Scientist: The target is a DUF4160 domain-containing protein from Hyphomicrobiales, with this sequence: MPTVLRWRGYRFFWYRYDAIEPAHVHVFKDGAECKIWLHDLSVAFNHGHSSKALRALIEKTKEQQVHLLGVWNDQFGE

The starting design is a 93-residue minibinder: SARKELLRELRGVFRRLLARLEAGEDVTLEEVFAARARADIAAKPRGQAEVMTRIAMPDVELKKKADEGKATREDMIRFAREVIEVFERELRE

Modelled complex:
């Protein structure tokens, strides 16, 4: 799947079949993966990211929220 | 409760998908993932992150296989069974 954003070794991306879900982003690094809903920045799941890492990822996602929503809508299309 | 009624409905959706898969019917990845997305939507407003974490990795595994063109009927069956088990556990609480 295409990477939407790379930051500090984290990869922000989507799976092909994510299109039917509400807007979100997956964030992967070193075997750890989480999913963050874009409309309220809540965590859908976290598997392996530390609490500190997850807080930083939420802050980065908030910073990039408009951009990520724009790419989401372009890719999965309205 | 309304939450338990919704969980029972979603369990029913996955039980029906599983029965179709086991009978050899043509169930698409789109159908499986649509049913999964309903569970995400139902769980999110109720703070059920723990429930969603339990099915997150099976979901990711199926999505990875689907992206690679390698998802099989058996993969979908395994996923449906695992989701049903999570809902059954949640309903026993």
């Amino acid at each position: 799947m295409p990477t939407v954003l790379r930051w500090r070794g984290y990869r922000f991306f989507w799976y092909r079949y994510d299109a039917i879900e509400p807007a979100h982003v997956h964030v992967f690094k070193d075997g750890a993966e989480c999913k963050i809903w874009l409309h309220d920045l809540s965590v859908a799941f976290n598997h392996g990211h530390s609490s500190k890492a997850l807080r930083a990822l939420i802050e980065k996602t908030k910073e990039q929220q408009v951009h990520l929503l724009g790419v989401w809508n372009d890719q999965f299309g309205e | 409760s309304a939450r338990k009624e919704l969980l029972r409905e979603l369990r029913g959706v996955f039980r029906r998908l599983l029965a179709r898969l086991e009978a050899g019917e043509d169930v698409t990845l789109e159908e499986v993932f649509a049913a999964r997305a309903r569970a995400d939507i139902a769980a999110k407003p109720r703070g059920q992150a723990e429930v969603m974490t339990r099915i997150a990795m099976p979901d990711v595994e199926l999505k990875k296989k689907a992206d690679e063109g390698k998802a099989t009927r058996e993969d979908m069956i395994r996923f449906a069974r695992e989701v049903i088990e999570v809902f059954e556990r949640e309903l026993r609480e």

Where does it sit?

Colleague: Its second and third helices cover a site running from the target's Tyr15, Tyr17 and acidic Asp18 and Glu21 to strands bearing Lys35, Trp37 and Phe45. All structures and binding effects here are computed, not measured.

Scientist: What is the net effect of the binder substitution Thr53Ser?

Colleague: A predicted gain in binding, so this mutant becomes the running best. On helix 3, serine keeps the hydroxyl and sheds a methyl group. Both residues rest against target Phe45, so that contact doesn't explain the gain.

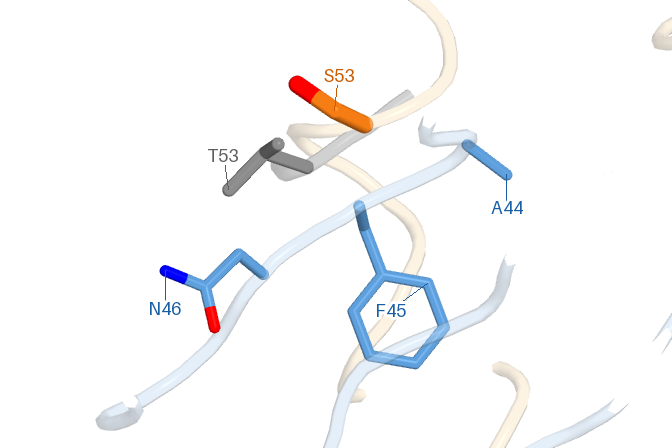
Thr53Ser beside target Ala44, Phe45 and Asn46, with the old side chain gray, the new one orange and target residues blue. Throughout, dashed lines are the polar contacts of just the one model drawn; a bond that most other predictions lack is treated as absent in the text.

Scientist: Does Asp40His compromise binding relative to the running best?

Colleague: Yes, severely, in the prediction. The binder's aspartate, on helix 2, touches target Trp37 and forms a salt bridge with target Lys35, though close to the like-charged Glu21. Histidine keeps only the tryptophan contact, suggesting that the negative charge matters.

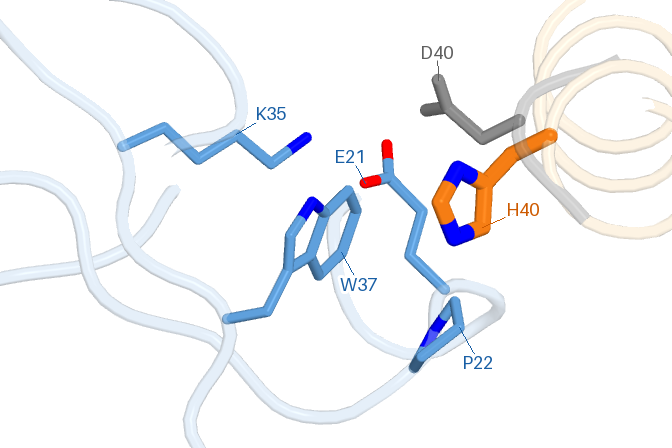
Asp40His with target Glu21, Lys35 and Trp37.

Scientist: How would you describe the impact of Met57His?

Colleague: Negative, by prediction. The flexible methionine on helix 3 lies against target His47, whereas the stiffer, more polar histidine only grazes it.

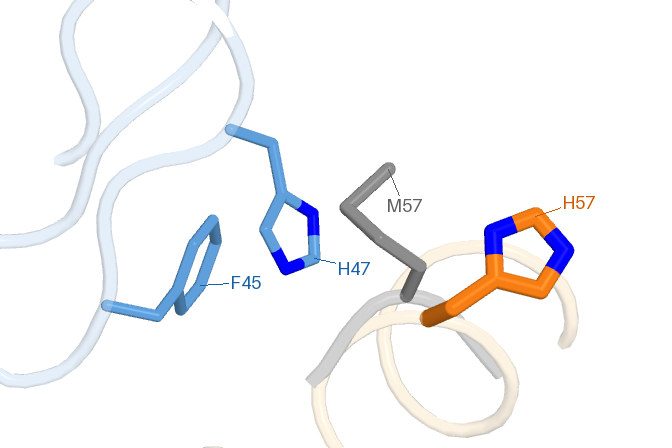
Met57His near target Phe45 and His47.

Scientist: Characterise the effect of Ala34Phe+Asp40Ile+Ile41Leu.

Colleague: Very unfavourable: modelled binding suffers greatly. Along helix 2, binder Phe34 finds no lasting partner, Ile40 gives up target Lys35 and Trp37, and Leu41 loses isoleucine's contact with target Pro22. Binder Arg36 gains a salt bridge to target Glu21, apparently too little compensation. No single substitution can take the blame.

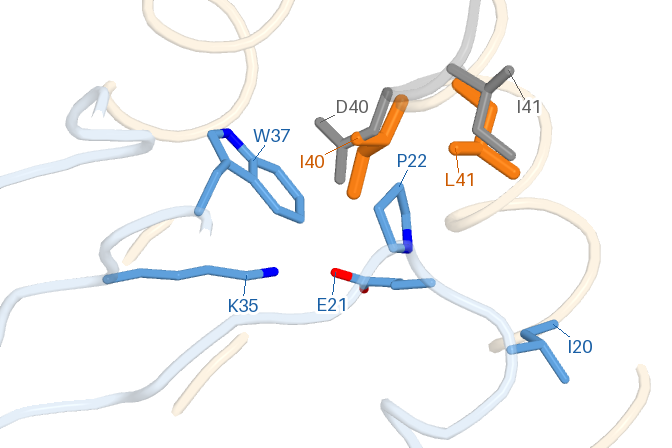
Asp40Ile+Ile41Leu with target Ile20, Pro22, Lys35 and Trp37.

Scientist: Should Ala37Ser+Met57Glu+Val60Ser be considered a gain-of-binding mutant?

Colleague: No, it is predicted to lose heavily. Beforehand, binder Ala37 meets target Ile20 and Glu21, Met57 meets target His47, and Val60 meets target Tyr15 and Phe45. Making them all polar may remove hydrophobic packing, but the mutant cannot be placed reliably, so its contacts are unknown.

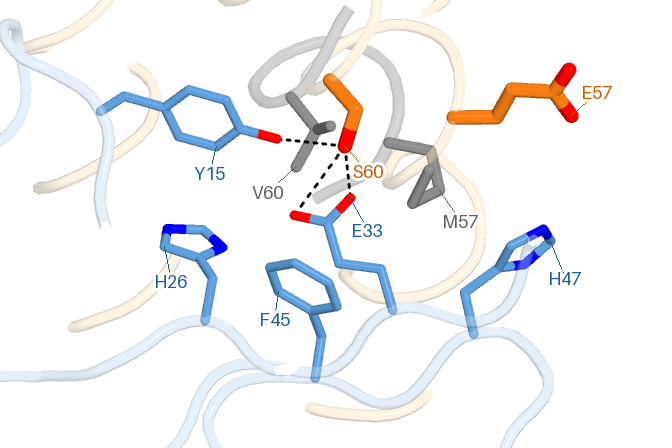
Val60Ser+Met57Glu with target Tyr15, Glu33, Phe45 and His47.

Scientist: What is the net effect of Asp40Met?

Colleague: A large predicted loss. Methionine leaves target Lys35 and Trp37 for Ile20 and Glu21. The binder shifts, and its Leu29 and Glu30 come away from target Tyr17. The acid may help hold helix 2 in register.

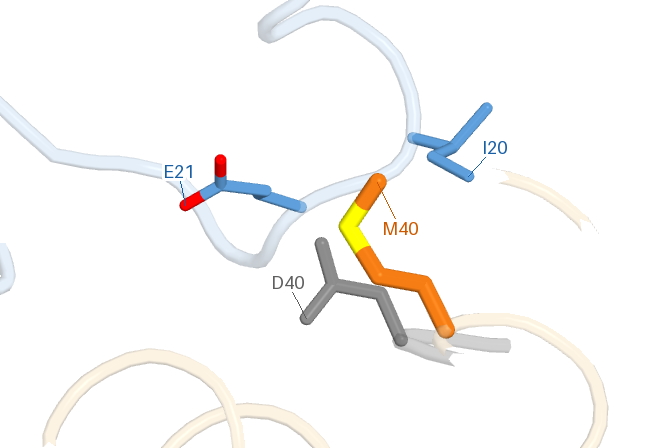
Asp40Met near target Ile20 and Glu21, with the old binder laid onto the new pose.

Scientist: Does Lys63Arg compromise binding?

Colleague: Yes, predicted binding falls sharply. Both residues reach from helix 3 to touch target Tyr15 and form salt bridges with target Asp18 and Glu21. Binder Val60 loses its own contact with that tyrosine, so the bulkier arginine may disturb local packing, though the contacts hardly explain so large a drop.

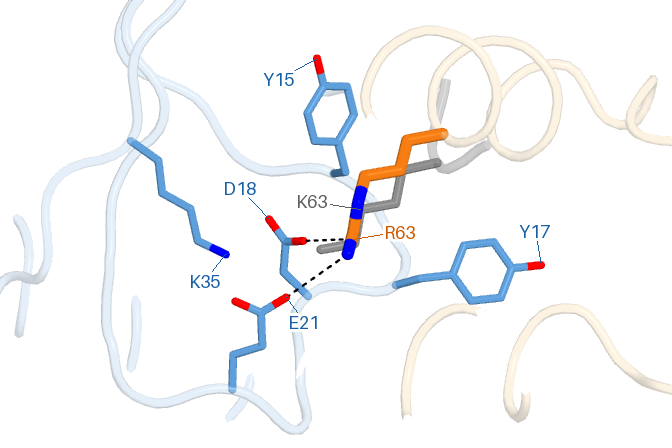
Lys63Arg among target Tyr15, Asp18 and Glu21.

Scientist: How would you describe the impact of Leu29Gly+Ala37Met+Lys63Arg?

Colleague: Strongly negative, the prediction says, with no dependable bound arrangement. Glycine removes a side chain that touches target Tyr17, and methionine adds bulk beside target Ile20 and Glu21. Since the arginine is already costly alone, the others' share is unclear.

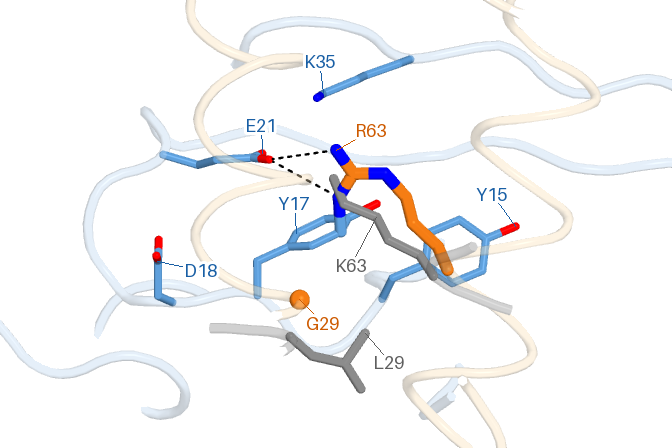
Lys63Arg+Leu29Gly with target Tyr15, Tyr17, Asp18 and Glu21.

Scientist: Characterise the effect of Phe33Val+Ile41Trp+Ala49Leu.

Colleague: Highly unfavourable for computed binding. Valine removes the ring lying against target Tyr17, tryptophan enlarges the residue against target Pro22, and leucine replaces an alanine that skims target Ala44. A gap and crowding are both plausible, but the complex is too uncertain to tell.

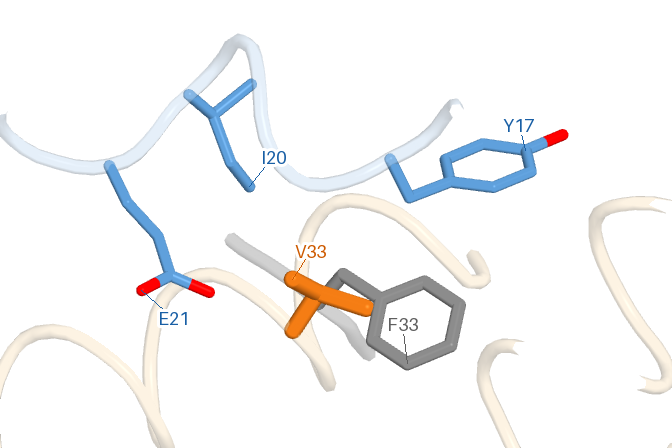
Phe33Val near target Tyr17, Ile20 and Glu21.

Scientist: Is Leu29Lys a gain-of-binding mutant?

Colleague: No, it is expected to lose binding. Lysine still reaches target Tyr17 from helix 2, but its flexible, charged chain probably covers the ring less well than branched, nonpolar leucine.

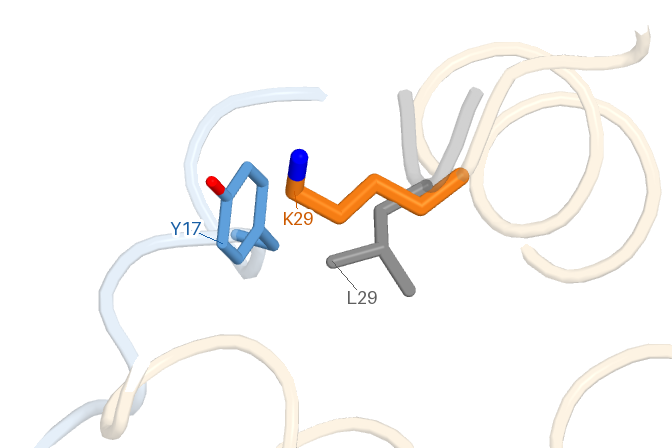
Leu29Lys beside target Tyr17.

Scientist: What is the net effect of Lys44Arg?

Colleague: Essentially none is predicted, so lysine stays. On helix 2, it leans on target Trp37 and forms a salt bridge with the target's own Asp40. Arginine keeps the ring contact without the bridge, suggesting that this particular pairing is dispensable.

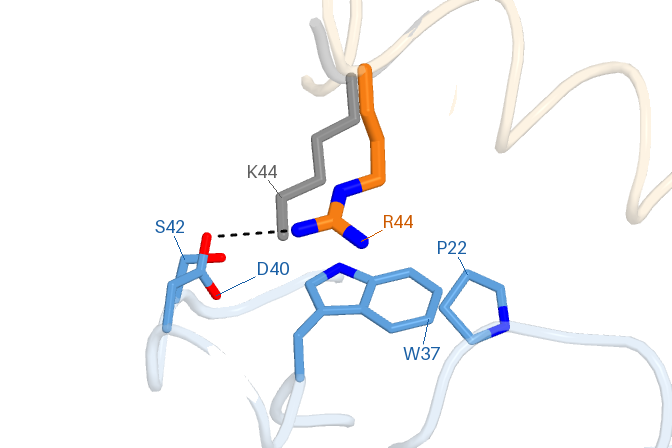
Lys44Arg with target Trp37, Asp40 and Ser42.

Scientist: Does Ala56Thr compromise binding?

Colleague: Yes, greatly, as modelled. Either residue on helix 3 touches target Phe45. Threonine's branched, polar side chain may fit poorly where a methyl group suffices, although no contact is lost.

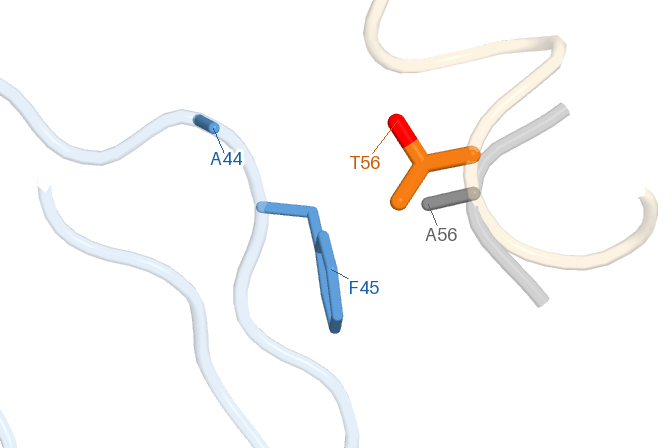
Ala56Thr beside target Ala44 and Phe45.

Scientist: How would you describe the impact of Lys44Glu?

Colleague: Negative, according to the prediction. Glutamate holds neither target Trp37 nor target Asp40, and binder Ser53 slips off target Phe45. Given that arginine is tolerated, repulsion from the target's aspartate is a plausible cause.

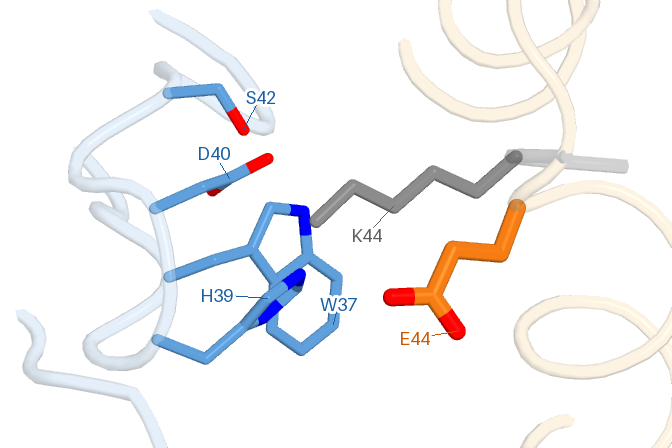
Lys44Glu with target Trp37, His39 and Asp40.

Scientist: Characterise the effect of Asp40Glu.

Colleague: Favourable: predicted binding improves, and it joins Thr53Ser in the running best. Glutamate keeps the contact with target Trp37, while both the close approach to target Glu21 and the bridge to target Lys35 disappear. The longer chain may position its charge more comfortably. Alongside the histidine and methionine results, this suggests that an acid helps even without a steady salt bridge.

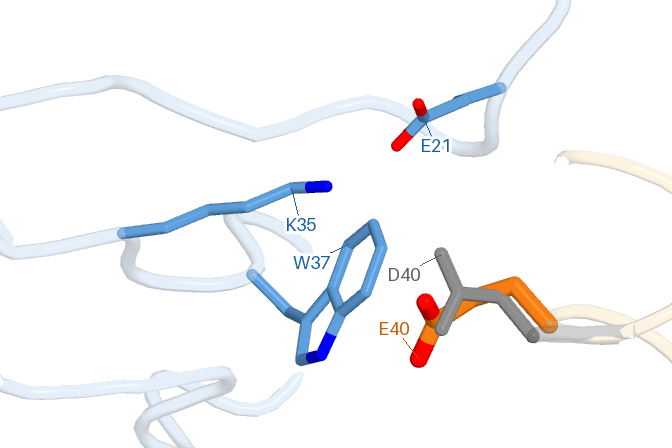
Asp40Glu with target Glu21, Lys35 and Trp37.

Scientist: Should Pro58Ala be considered a gain-of-binding mutant?

Colleague: No, predicted binding is about the same, and proline stays. Alanine generally suits a helix better, but neither residue engages the target from this spot on helix 3.

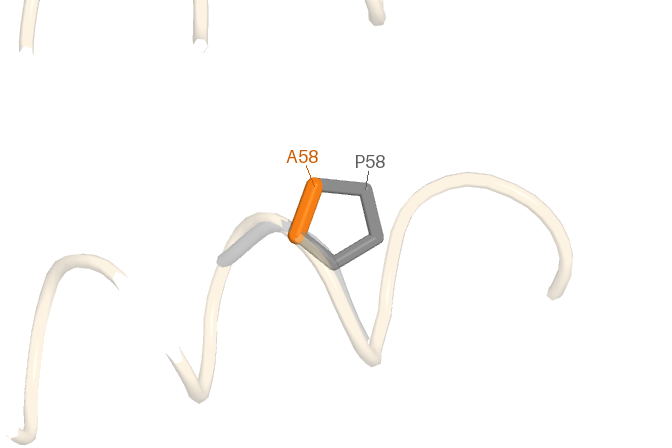
Pro58Ala, with no target residue close enough to be drawn.

Scientist: What is the net effect of Phe33Tyr?

Colleague: A large computed loss. The ring on helix 2 still meets target Tyr17, so the contacts offer no explanation. Perhaps the added hydroxyl lacks room or a hydrogen-bond partner.

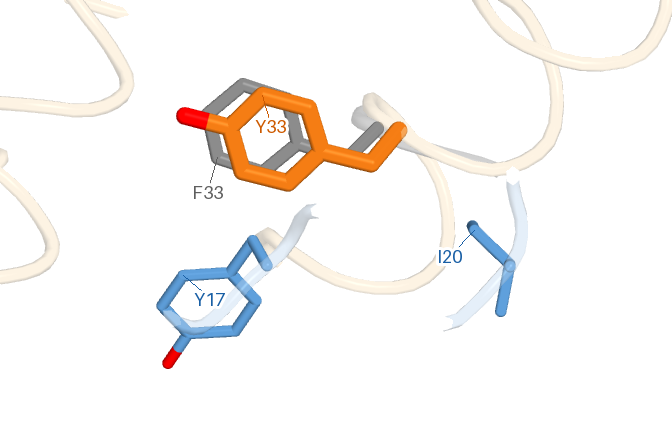
Phe33Tyr near target Tyr17 and Ile20.

Scientist: Does Ala66Val compromise binding?

Colleague: Yes, badly, by prediction. Valine keeps alanine's contact with target Tyr17, and binder Lys64 gains a salt bridge to target Glu33. However, binder Lys44, Val60 and Asp67 lose their packing against target Trp37, Glu33 and Arg16, respectively. Extra bulk on helix 3 may unsettle the wider interface.

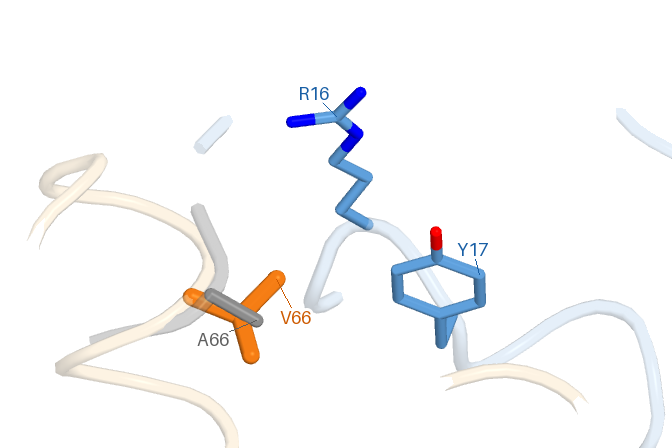
Ala66Val beside target Arg16 and Tyr17.

Scientist: How would you describe the impact of Arg36Tyr+Glu61Lys+Glu90Ala?

Colleague: Positive, as predicted, making this the running best. Tyrosine on helix 2 removes a positive charge near target Lys35 and just brushes target Glu21. Binder Glu40 now bridges to that lysine and binder Lys63 reaches target Tyr17, while binder Ser53 leaves target Phe45. Relieved repulsion is a plausible reason, since binder positions 61 and 90 make no lasting target contact before or after, but no substitution is tested alone.

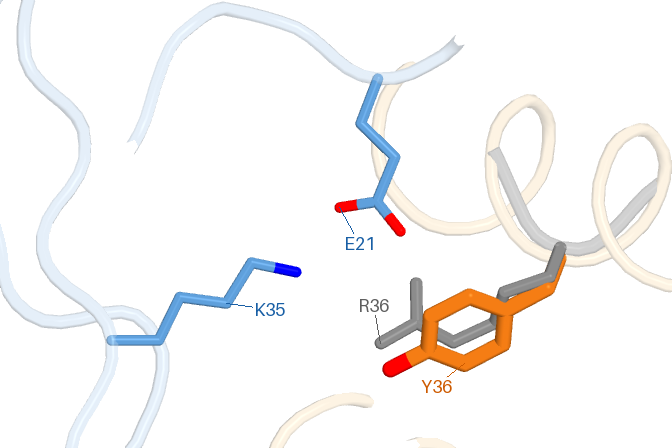
Arg36Tyr near target Glu21 and Lys35.

Scientist: Which design is best overall?

Colleague: The one carrying Arg36Tyr+Asp40Glu+Thr53Ser+Glu61Lys+Glu90Ala. It is predicted to bind far better than the start, with a confidently modelled interface: SARKELLRELRGVFRRLLARLEAGEDVTLEEVFAAYARAEIAAKPRGQAEVMSRIAMPDVKLKKKADEGKATREDMIRFAREVIEVFERALRE

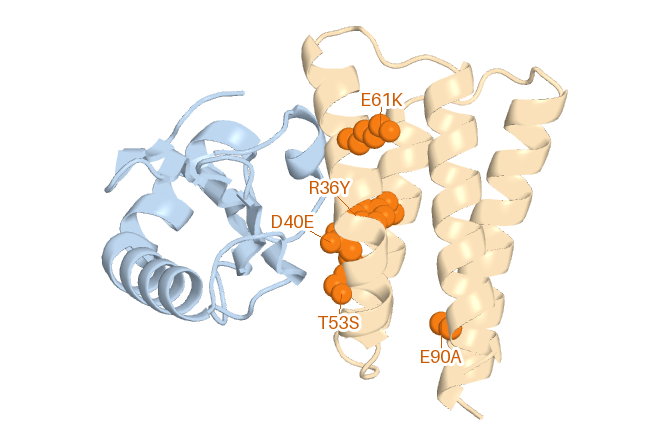
The final complex, with the target pale blue, the binder pale orange and side chains that differ from the start as orange spheres.

Scientist: What does this target want from a binder?

Colleague: The predictions favour closely fitted nonpolar side chains: binder Leu29, Phe33 and Ala66 around target Tyr17, and binder Ala56, Met57 and Val60 over target Phe45. Serine is preferred to threonine at binder position 53, for unclear reasons.

They also favour matched charges: an acid at binder position 40, preferably glutamate, near target Lys35; lysine specifically at 63, facing target Asp18 and Glu21; and lysine or arginine at 44, against target Trp37. Removing the positive charge at 36 may help.

They disfavour enlarging the binder's alanines at 56 and 66, adding polarity at 29, 33 or 57, neutralising 40, or making 44 acidic. Even a conservative substitution that keeps its contacts can carry a large predicted cost here.